# Reading an Interface One Mutation at a Time: a Minibinder on a DUF934 Domain

## The starting design and how it sits

The target is a bacterial DUF934 domain-containing protein, and the sequence used here may be one domain of it. Every structure and every outcome below is a computer prediction; none of it has been measured in an assay.

Target sequence: MTHTLIRNGNLVADDWTILQLAEGDSPAAVALPAGKTFFPLAVWQARRADILARGEPVGLLLQPDDRVEDIVPDLPRFAAIAVHFPKFADGRGFSTASLLRQRHGYRGELRAVGDVVHDTLFYLKRVGFDAFALRSGKDAEYAAEEGFDAFSERYQAAADQPLPYFRRRSA

The starting design is a minibinder of 83 residues, with three strands and two helices.

Starting design: GIKGYEFTFKVKVSKEDKEKILKLLHKKMKEFIKESKNAKSDHELIDLQNKYLEKLQKHPVLKNFNVLMYPDGDRVVVGILSQ

Predicted structure:
């Protein structure tokens, strides 16, 4: 399937590879590709030292169920993080991006992959994505013409009384 | 913690439909914020958020829309999109 990449608002060629794990593959034994690669979390966890020894830019692929807290100490090692959307409206990927950017200050490339369509680009950009792997060139051309901010009304309810000191406790 | 909420519309809706949607969203987000006080981790908060997204997606007022829900700082954002 052909993907068109938008990065920082520009159509660009994609020089990254996503390492695919088939059902039954052992994360500990899979061949590590050369080059700029997004590694699934299980592969990163099993092969961290080997991946770093490659001397090539390292990316992380996060699935909807992957936990950001599991990779916080390694965030400086990732040149890019790809977040997979099995369905364009999957809220977990948006939450993952928000945690990476706002809670943990990740400053590398944050890429939306999978079911990435024009209709969600506004929200994806807003939550912190800066790279978008769209399924077709027509979607990317339409996004370039219409922009990410097409057609929005914003309503912000008065702040009520959520806990002002509530913070993440699980780490 | 979550202190508030924001609603965005990426689709044109009539004034009447918008009022119905906003009334529903206000009610559900007040409930969400109250329950979110019990979340002890980011994962518990995300699970609760997904539960509320499912409630919104099933609601008759929103049946003709796609709905997004995600955190943004200490607020939760709900987006209303065309199908």
């Amino acid at each position: 399937m052909t993907h068109t990449l938008i990065r920082n608002g520009n159509l660009v060629a994609d020089d990254w590879t996503i390492l695919q794990l088939a059902e039954g593959d052992s994360p500990a034994a899979v061949a590590l590709p050369a080059g700029k690669t997004f590694f699934p979390l299980a592969v990163w966890q099993a092969r961290r030292a080997d991946i770093l020894a490659r001397g090539e830019p390292v990316g992380l692929l996060l699935q909807p169920d992957d936990r950001v807290e599991d990779i916080v100490p390694d965030l400086p090692r990732f040149a890019a993080i790809a977040v997979h959307f099995p369905k364009f409206a999957d809220g977990r990927g948006f939450s993952t991006a928000s945690l990476l950017r706002q809670r943990h200050g990740y400053r590398g490339e944050l890429r939306a992959v999978g079911d990435v369509v024009h209709d969600t680009l506004f929200y994806l950009k807003r939550v912190g994505f800066d790279a978008f792997a769209l399924r077709s060139g027509k979607d990317a051309e339409y996004a370039a013409e219409e922009g990410f901010d097409a057609f929005s009304e914003r309503y912000q309810a008065a702040a009520d009384q959520p806990l002002p000191y509530f913070r993440r406790r699980s780490a | 913690g979550i202190k508030g909420y924001e609603f965005t519309f990426k689709v044109k809706v009539s004034k009447e439909d918008k009022e119905k949607i906003l009334k529903l969203l206000h009610k559900k987000m007040k409930e969400f914020i109250k329950e979110s006080k019990n979340a002890k981790s980011d994962h518990e908060l995300i699970d609760l958020q997904n539960k509320y997204l499912e409630k919104l997606q099933k609601h008759p007022v929103l049946k003709n829309f796609n709905v997004l829900m995600y955190p943004d700082g200490d607020r939760v954002v709900v987006g209303i999109l065309s199908q």

Three parts of the binder meet the target. Strand 1 lies alongside a target strand: the backbones of Y5, F7 and F9 hydrogen-bond with those of the target's A157, Y155 and E153, while E6 forms salt bridges with the target's R126 and R154. Helix 2 sits over a target helix, where D42 pairs with R103, I46 touches S95 and Q49 hydrogen-bonds to S95. Strand 2 covers a greasy patch, with L68 and Y70 against the target's F94 and Y123, and D72 forming a salt bridge with R126.

Each step changes the parent, which is the best design so far. Mutations join the parent only when the new design is a better predicted binder. Before reading each answer, try to guess it.

## Y70->F

What happens if Y70, in strand 2, loses its hydroxyl group? In the parent its ring lies against the target's F94, Y123 and V127, with no hydrogen bond from the hydroxyl among its contacts.

The mutation is predicted to improve binding, so F70 joins the parent. The new ring keeps all three neighbors and also reaches R126. Some contacts elsewhere disappear, including a backbone hydrogen bond from P71 to S98. A likely reason for the gain is that a purely hydrophobic ring suits this mostly hydrophobic pocket better than one carrying a polar group.

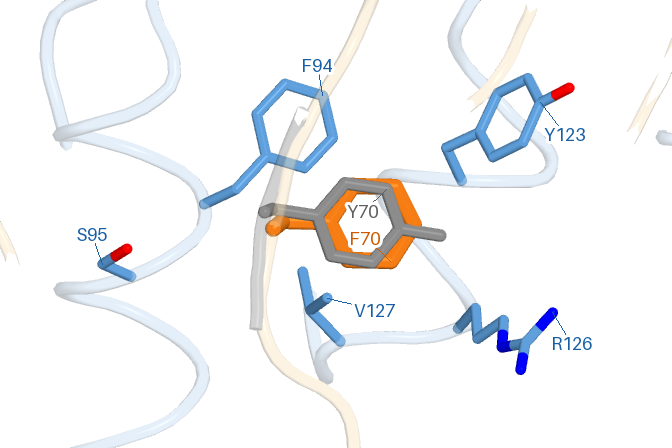
Close-up of Y70->F, with the old side chain in gray, the new one in orange and the target's F94, S95, Y123, R126 and V127 in blue. In every panel, a dashed line is a polar contact in that particular model; a bond that most other predictions lack is treated as absent in the text.

## F7->D, L22->A, D42->S and R75->D

Can four positions change at once? F7, in strand 1, pairs its backbone with the target's Y155 and covers that residue's side chain. L22, in helix 1, rests on Y155 too. D42, in helix 2, touches L99 and forms a salt bridge with R103. R75, in strand 3, only grazes Q156.

The predicted effect is negative, and the parent stays as it was. D7 still touches Y155 but loses the backbone pairing, A22 pulls back from Y155, and S42 swaps its salt bridge for a hydrogen bond to R103. D75 sits much as R75 did. Lost hydrophobic cover and lost charge pairing probably both matter, but the step cannot divide the blame among the four.

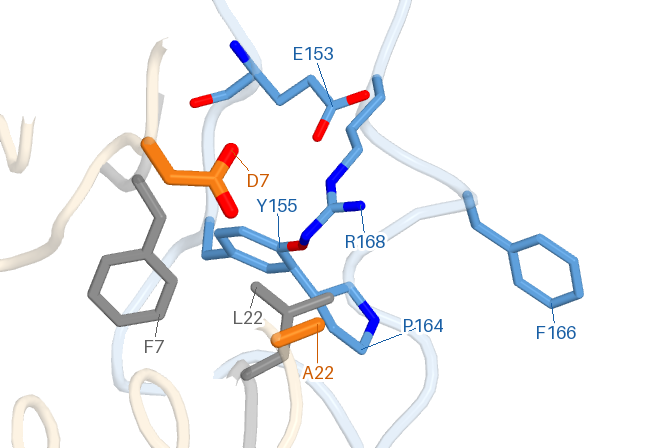
Close-up of F7->D and L22->A, with the target's E153, Y155, P164, F166 and R168.

## F7->W

If an acid replaces F7 only in company, what does a larger aromatic do there alone? The parent's F7 is the same strand 1 residue, paired through its backbone with the target's Y155 and lying on its side chain.

Tryptophan makes a poorer predicted binder, and F7 stays. W7 touches both Y155 and A157, yet the backbone hydrogen bond with Y155 is gone. The bulkier ring may be hard to fit while the two strands stay paired, so extra surface contact does not make up the difference.

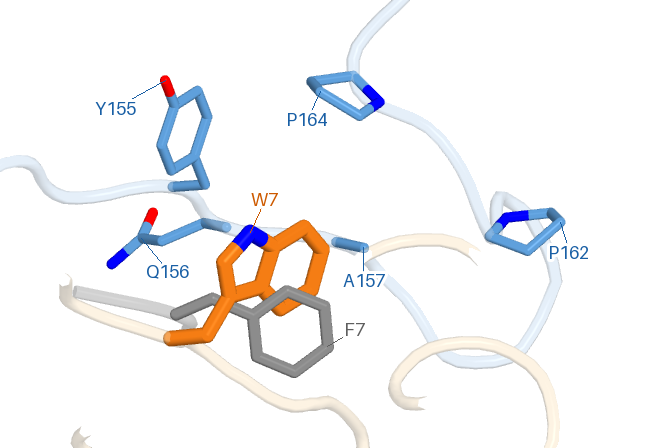
Close-up of F7->W, with the target's Y155, Q156, A157, P162 and P164.

## E19->R

Does reversing a charge matter at E19, in helix 1, where the parent's side chain has no lasting contact with the target?

The modelled interaction is essentially unchanged, so E19 is kept. R19 finds no lasting partner either. Elsewhere, K3 gains a backbone pairing with the target's A159 and K10 touches A150, without a clear benefit overall. The simplest inference is that a charge with nothing close by to act on has little influence.

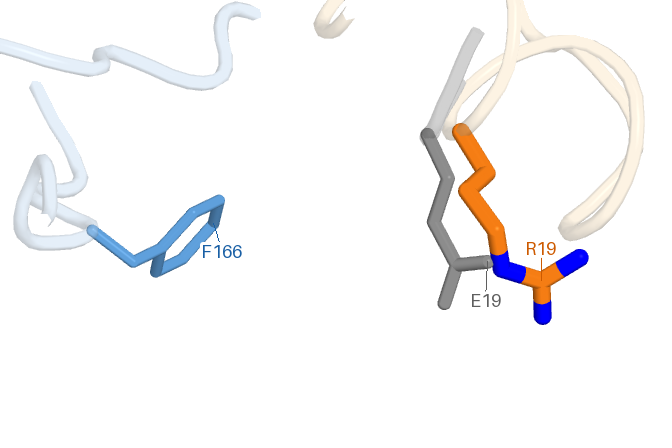
Close-up of E19->R, with the target's F166.

## L81->M

Leucine and methionine are both hydrophobic, but methionine is longer and more flexible. Does that count at L81, in strand 3, which rests on the target's D119 and Y123?

No real difference is predicted, and L81 remains in the parent. M81 keeps both neighbors and adds F88 and T120. Around it, H43 gains a hydrogen bond to R67, while D42 comes close to E69, which carries the same charge. Swapping one hydrophobic side chain for another of similar size probably changes too little here to matter.

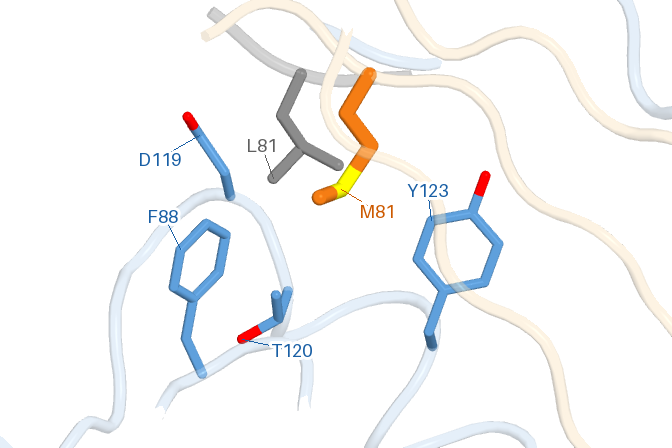
Close-up of L81->M, with the target's F88, D119, T120 and Y123.

## Y5->M, S41->T, N50->D and G79->A

What do four scattered mutations do together? Y5, in strand 1, pairs its backbone with the target's A157 and lies on A157 and A159. S41, in the loop before helix 2, and N50, in helix 2, have no lasting contacts. G79, in strand 3, just reaches Y123.

Together they give a predicted gain, and all four enter the parent. M5 keeps the backbone pairing and its contact with A157. T41 comes near E69, D50 rests on R92 but also sits close to the like-charged D90, and A79 lies more firmly on Y123. K3 also pairs with A159. More contact in several places may explain the gain, but this step cannot say which mutation earns it.

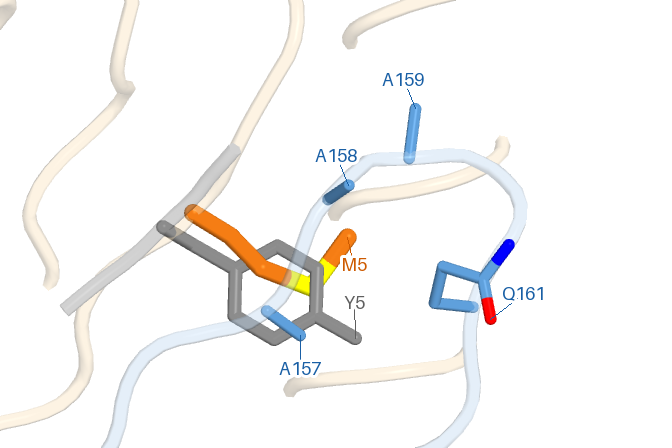
Close-up of Y5->M, with the target's A157, A158, A159 and Q161.

## E6->Q

Glutamine has nearly the shape of glutamate but no charge. Is shape enough at E6, in strand 1, which forms salt bridges with the target's R126 and R154 and also hydrogen-bonds to Q156?

This mutation is predicted to impair binding, so E6 stays. Q6 retains only a hydrogen bond to R126; the salt bridges and the contact with Q156 are gone. Between two arginines, a negative charge is probably worth more than a neutral group of similar size.

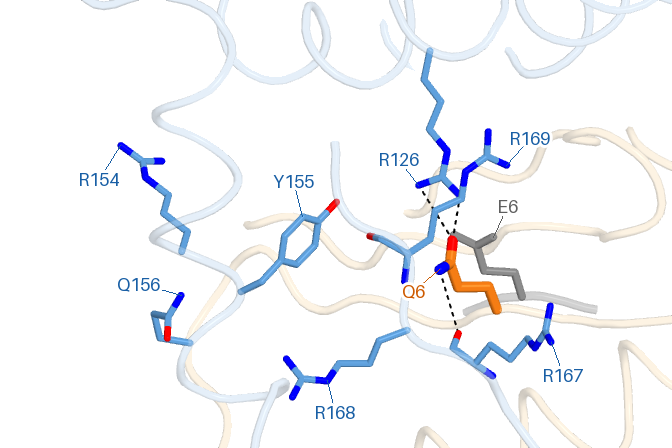
Close-up of E6->Q, with the target's R126, R154, Y155, Q156, R167, R168 and R169.

## M5->R, L22->V, H43->Y and L68->S

How does the interface take another set of four? M5 pairs its backbone with the target's A157 and touches its side chain. L22 rests on Y155. H43, in helix 2, touches R67 and hydrogen-bonds to E69 through its backbone. L68, in strand 2, lies against A89, F94 and Y123.

The modelled interaction gets weaker, and none of the four is kept. R5 loses the backbone pairing, although its side chain reaches the backbone of A159. V22 still covers Y155, and Y43 gains neighbors in E69 and L99. S68 hydrogen-bonds to the backbone of A89 but no longer touches F94 or Y123. Putting polar groups in place of hydrophobic ones at 5 and 68 may contribute, though the effects are not separated.

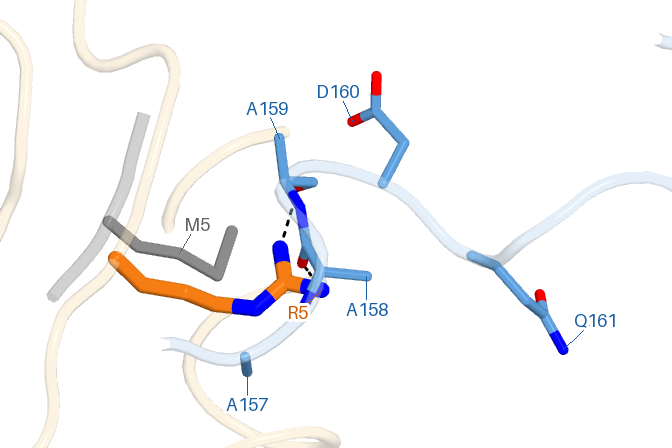
Close-up of M5->R, with the target's A157, A158, A159, D160 and Q161.

## L68->H

What if L68 changes alone, to histidine? The parent's leucine sits in the greasy patch formed by the target's A89, F94 and Y123.

The result is a large predicted loss, and L68 stays. H68 touches F88, A89 and T120 but gives up F94 and Y123, and M5 loses its contact with A157 at the far side of the interface. Histidine is more polar than leucine, which probably makes it a poor match for this patch despite its ring.

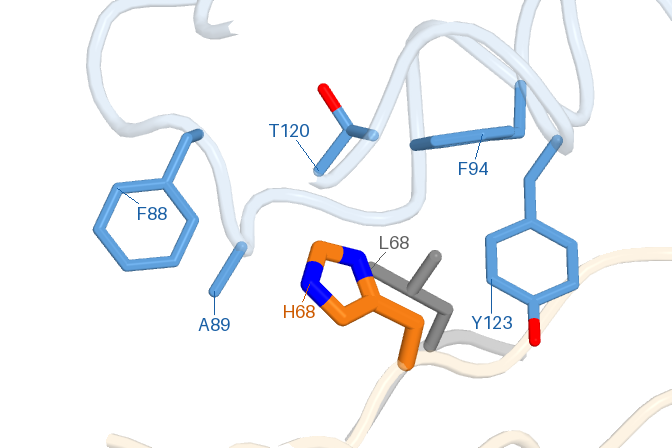
Close-up of L68->H, with the target's F88, A89, F94, T120 and Y123.

## I46->L

Isoleucine and leucine have the same atoms, arranged differently. Does the arrangement matter at I46, in helix 2, which rests on the target's R92 and S95?

Here the leucine version is a poorer predicted binder, so I46 remains. L46 leans on L99 instead and leaves both R92 and S95. Since size and greasiness barely change, the likely cause is shape: the branch of isoleucine next to the backbone seems to fill this spot better.

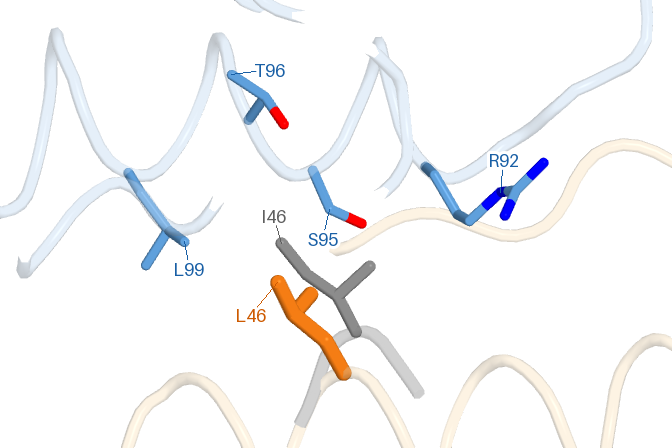
Close-up of I46->L, with the target's R92, S95, T96 and L99.

## P71->L

Proline's ring ties its side chain to the backbone. What follows if P71, in strand 2, becomes leucine? The parent's proline lies against the target's S95.

The predicted effect is positive, and L71 is carried forward. It still covers S95 and now also hydrogen-bonds to it through its backbone. Next door, F70 touches G91, D72 touches V127, and the backbone of G73 bonds to S98. Leucine's freer backbone may let this stretch settle more closely onto the target.

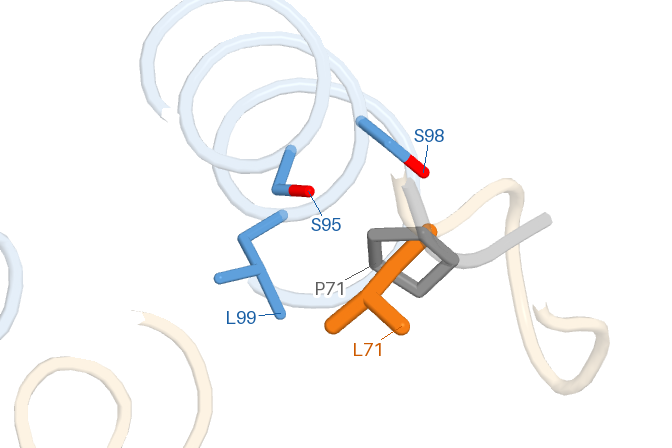
Close-up of P71->L, with the target's S95, S98 and L99.

## A79->M

Would a longer side chain at A79, in strand 3, make more of its one neighbor, the target's Y123?

Binding is predicted to stay about the same, so A79 is kept. M79 still rests on Y123 and gains no other partner. T8 loses its hydrogen bond to Y123 and its contact with R154, while K12 reaches F151. The added length seems to find no new surface to cover.

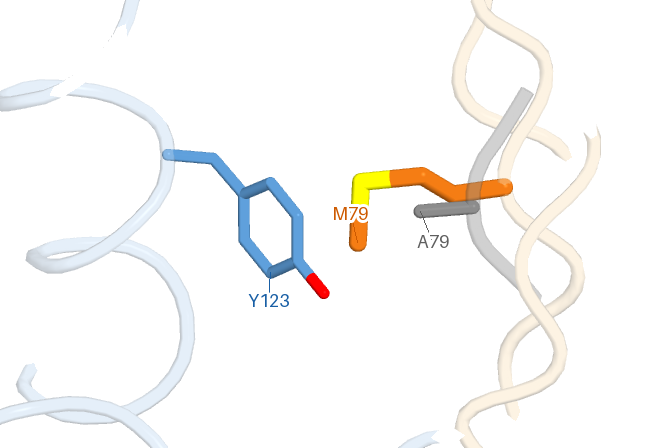
Close-up of A79->M, with the target's Y123.

## V67->M

V67, in strand 2, has only a fleeting contact with the target's A89. Does a longer hydrophobic side chain reach further?

The prediction hardly moves, and V67 stays. M67 meets A89 just as lightly, and the only other new contact is between D42 and V68. A side chain this far from the target probably has little to offer, whatever its length.

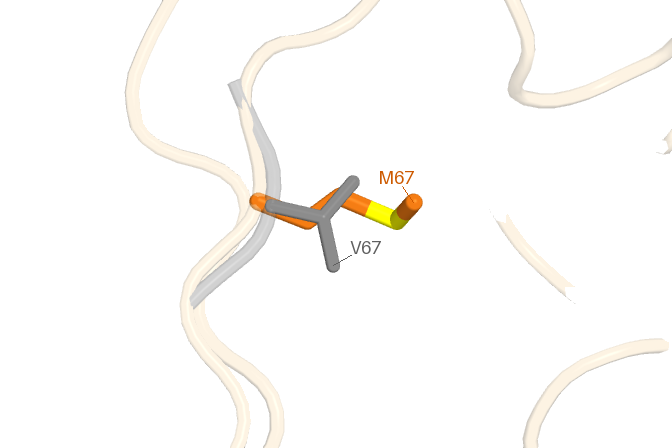
Close-up of V67->M, where no target residue is close enough to be drawn.

## A79->G

What if A79 loses its side chain altogether, giving up most of its contact with the target's Y123?

The design comes out level with the parent, which keeps A79. G79 only brushes Y123, while L81 moves onto that same residue and F70 touches R126. Neighbors may be making up for the missing methyl group.

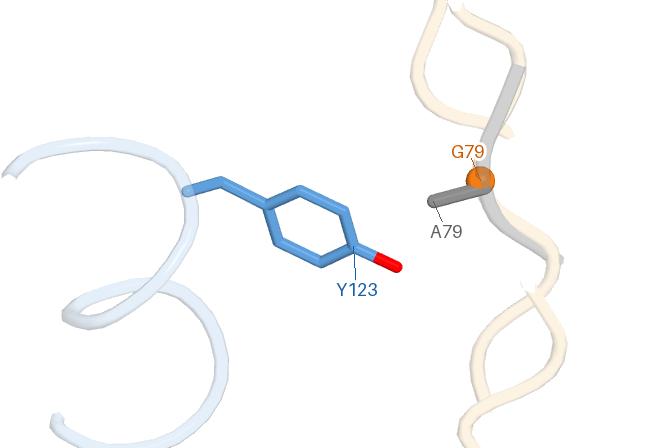
Close-up of A79->G, with the target's Y123.

## Q49->R

Q49, in helix 2, hydrogen-bonds through its side chain to the backbone of the target's G91, and also bonds to S95. Can a longer, positively charged arginine take over?

A large loss is predicted, and Q49 stays. R49 rests on G91 but makes neither hydrogen bond. Nearby, T41 and H43 lose their bonds to E69, and D42 loses one to H104. The longer, charged side chain probably cannot stand in for the neutral amide here.

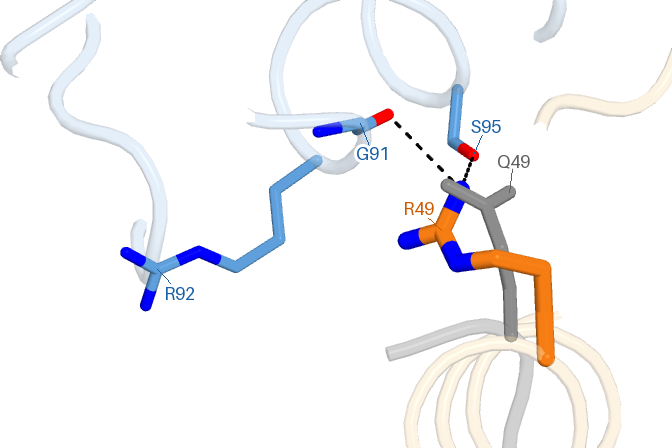
Close-up of Q49->R, with the target's G91, R92 and S95.

## M5->Y

M5 entered the parent alongside three other mutations. What does restoring tyrosine do? The methionine pairs its backbone with the target's A157 and covers it.

The two are predicted to bind about equally well, and M5 is kept. Y5 makes the same two contacts with A157. A few others fade, including the hydrogen bond from H26 to the backbone of Q161. Both side chains are large enough to cover a small alanine, which may be all this position asks.

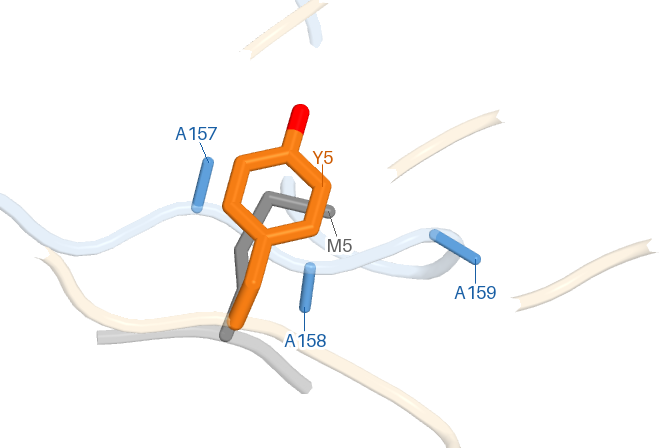
Close-up of M5->Y, with the target's A157, A158 and A159.

## L45->F

Does an aromatic ring help at L45, in helix 2, which only skims the target's R103?

Its predicted effect is neutral, so L45 stays. F45 has no lasting contact with the target. F7 and L22 now touch F166, but L22 leaves L163 and F70 leaves G91. With the new ring itself making no contact, there is no obvious route to a gain.

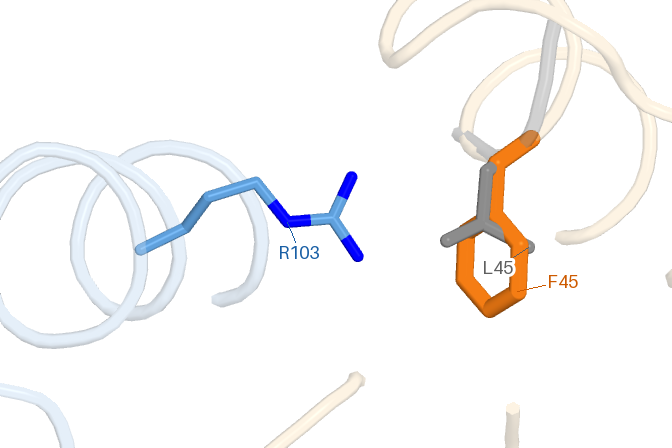
Close-up of L45->F, with the target's R103.

## The best design

The best design is the parent that emerges from P71->L. It carries Y5->M, S41->T, N50->D, Y70->F, P71->L and G79->A, and is a far better predicted binder than the start.

Final design: GIKGMEFTFKVKVSKEDKEKILKLLHKKMKEFIKESKNAKTDHELIDLQDKYLEKLQKHPVLKNFNVLMFLDGDRVVVAILSQ

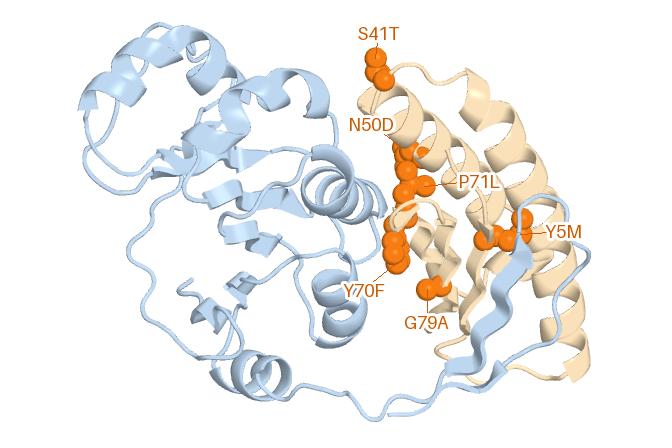
The whole final complex, with the target in pale blue, the binder in pale orange and the side chains that differ from the start as orange spheres.

## What this target wants from a binder

The predictions favor a strand that pairs with the target's E153 to A157 stretch. Position 7 wants phenylalanine: tryptophan alone is poorer, and aspartate appears only in a poorer group. Position 5 accepts methionine or tyrosine equally; arginine there is doubtful, having been tried only in company. Position 6 wants a negative charge between R126 and R154.

Against F94 and Y123, the predictions favor hydrophobic side chains: leucine at 68 and phenylalanine at 70. Histidine at 68 is the change to avoid, and serine there looks unpromising, though it was never tested alone. Leucine is preferred to proline at 71.

On helix 2, isoleucine at 46 and neutral glutamine at 49 are favored, with arginine at 49 costing a great deal. Aspartates at 42 and 72 face R103 and R126, so keeping them is sensible, although 42 changed only within a group and 72 never changed.

Positions 19, 45, 67, 79 and 81 tolerate the changes tried, so they offer little leverage. Positions 5 and 79 also show how to read a grouped gain: later changes there alone make little difference, which hints that T41, D50 or the combination matters more. Neither was isolated, so that remains a guess.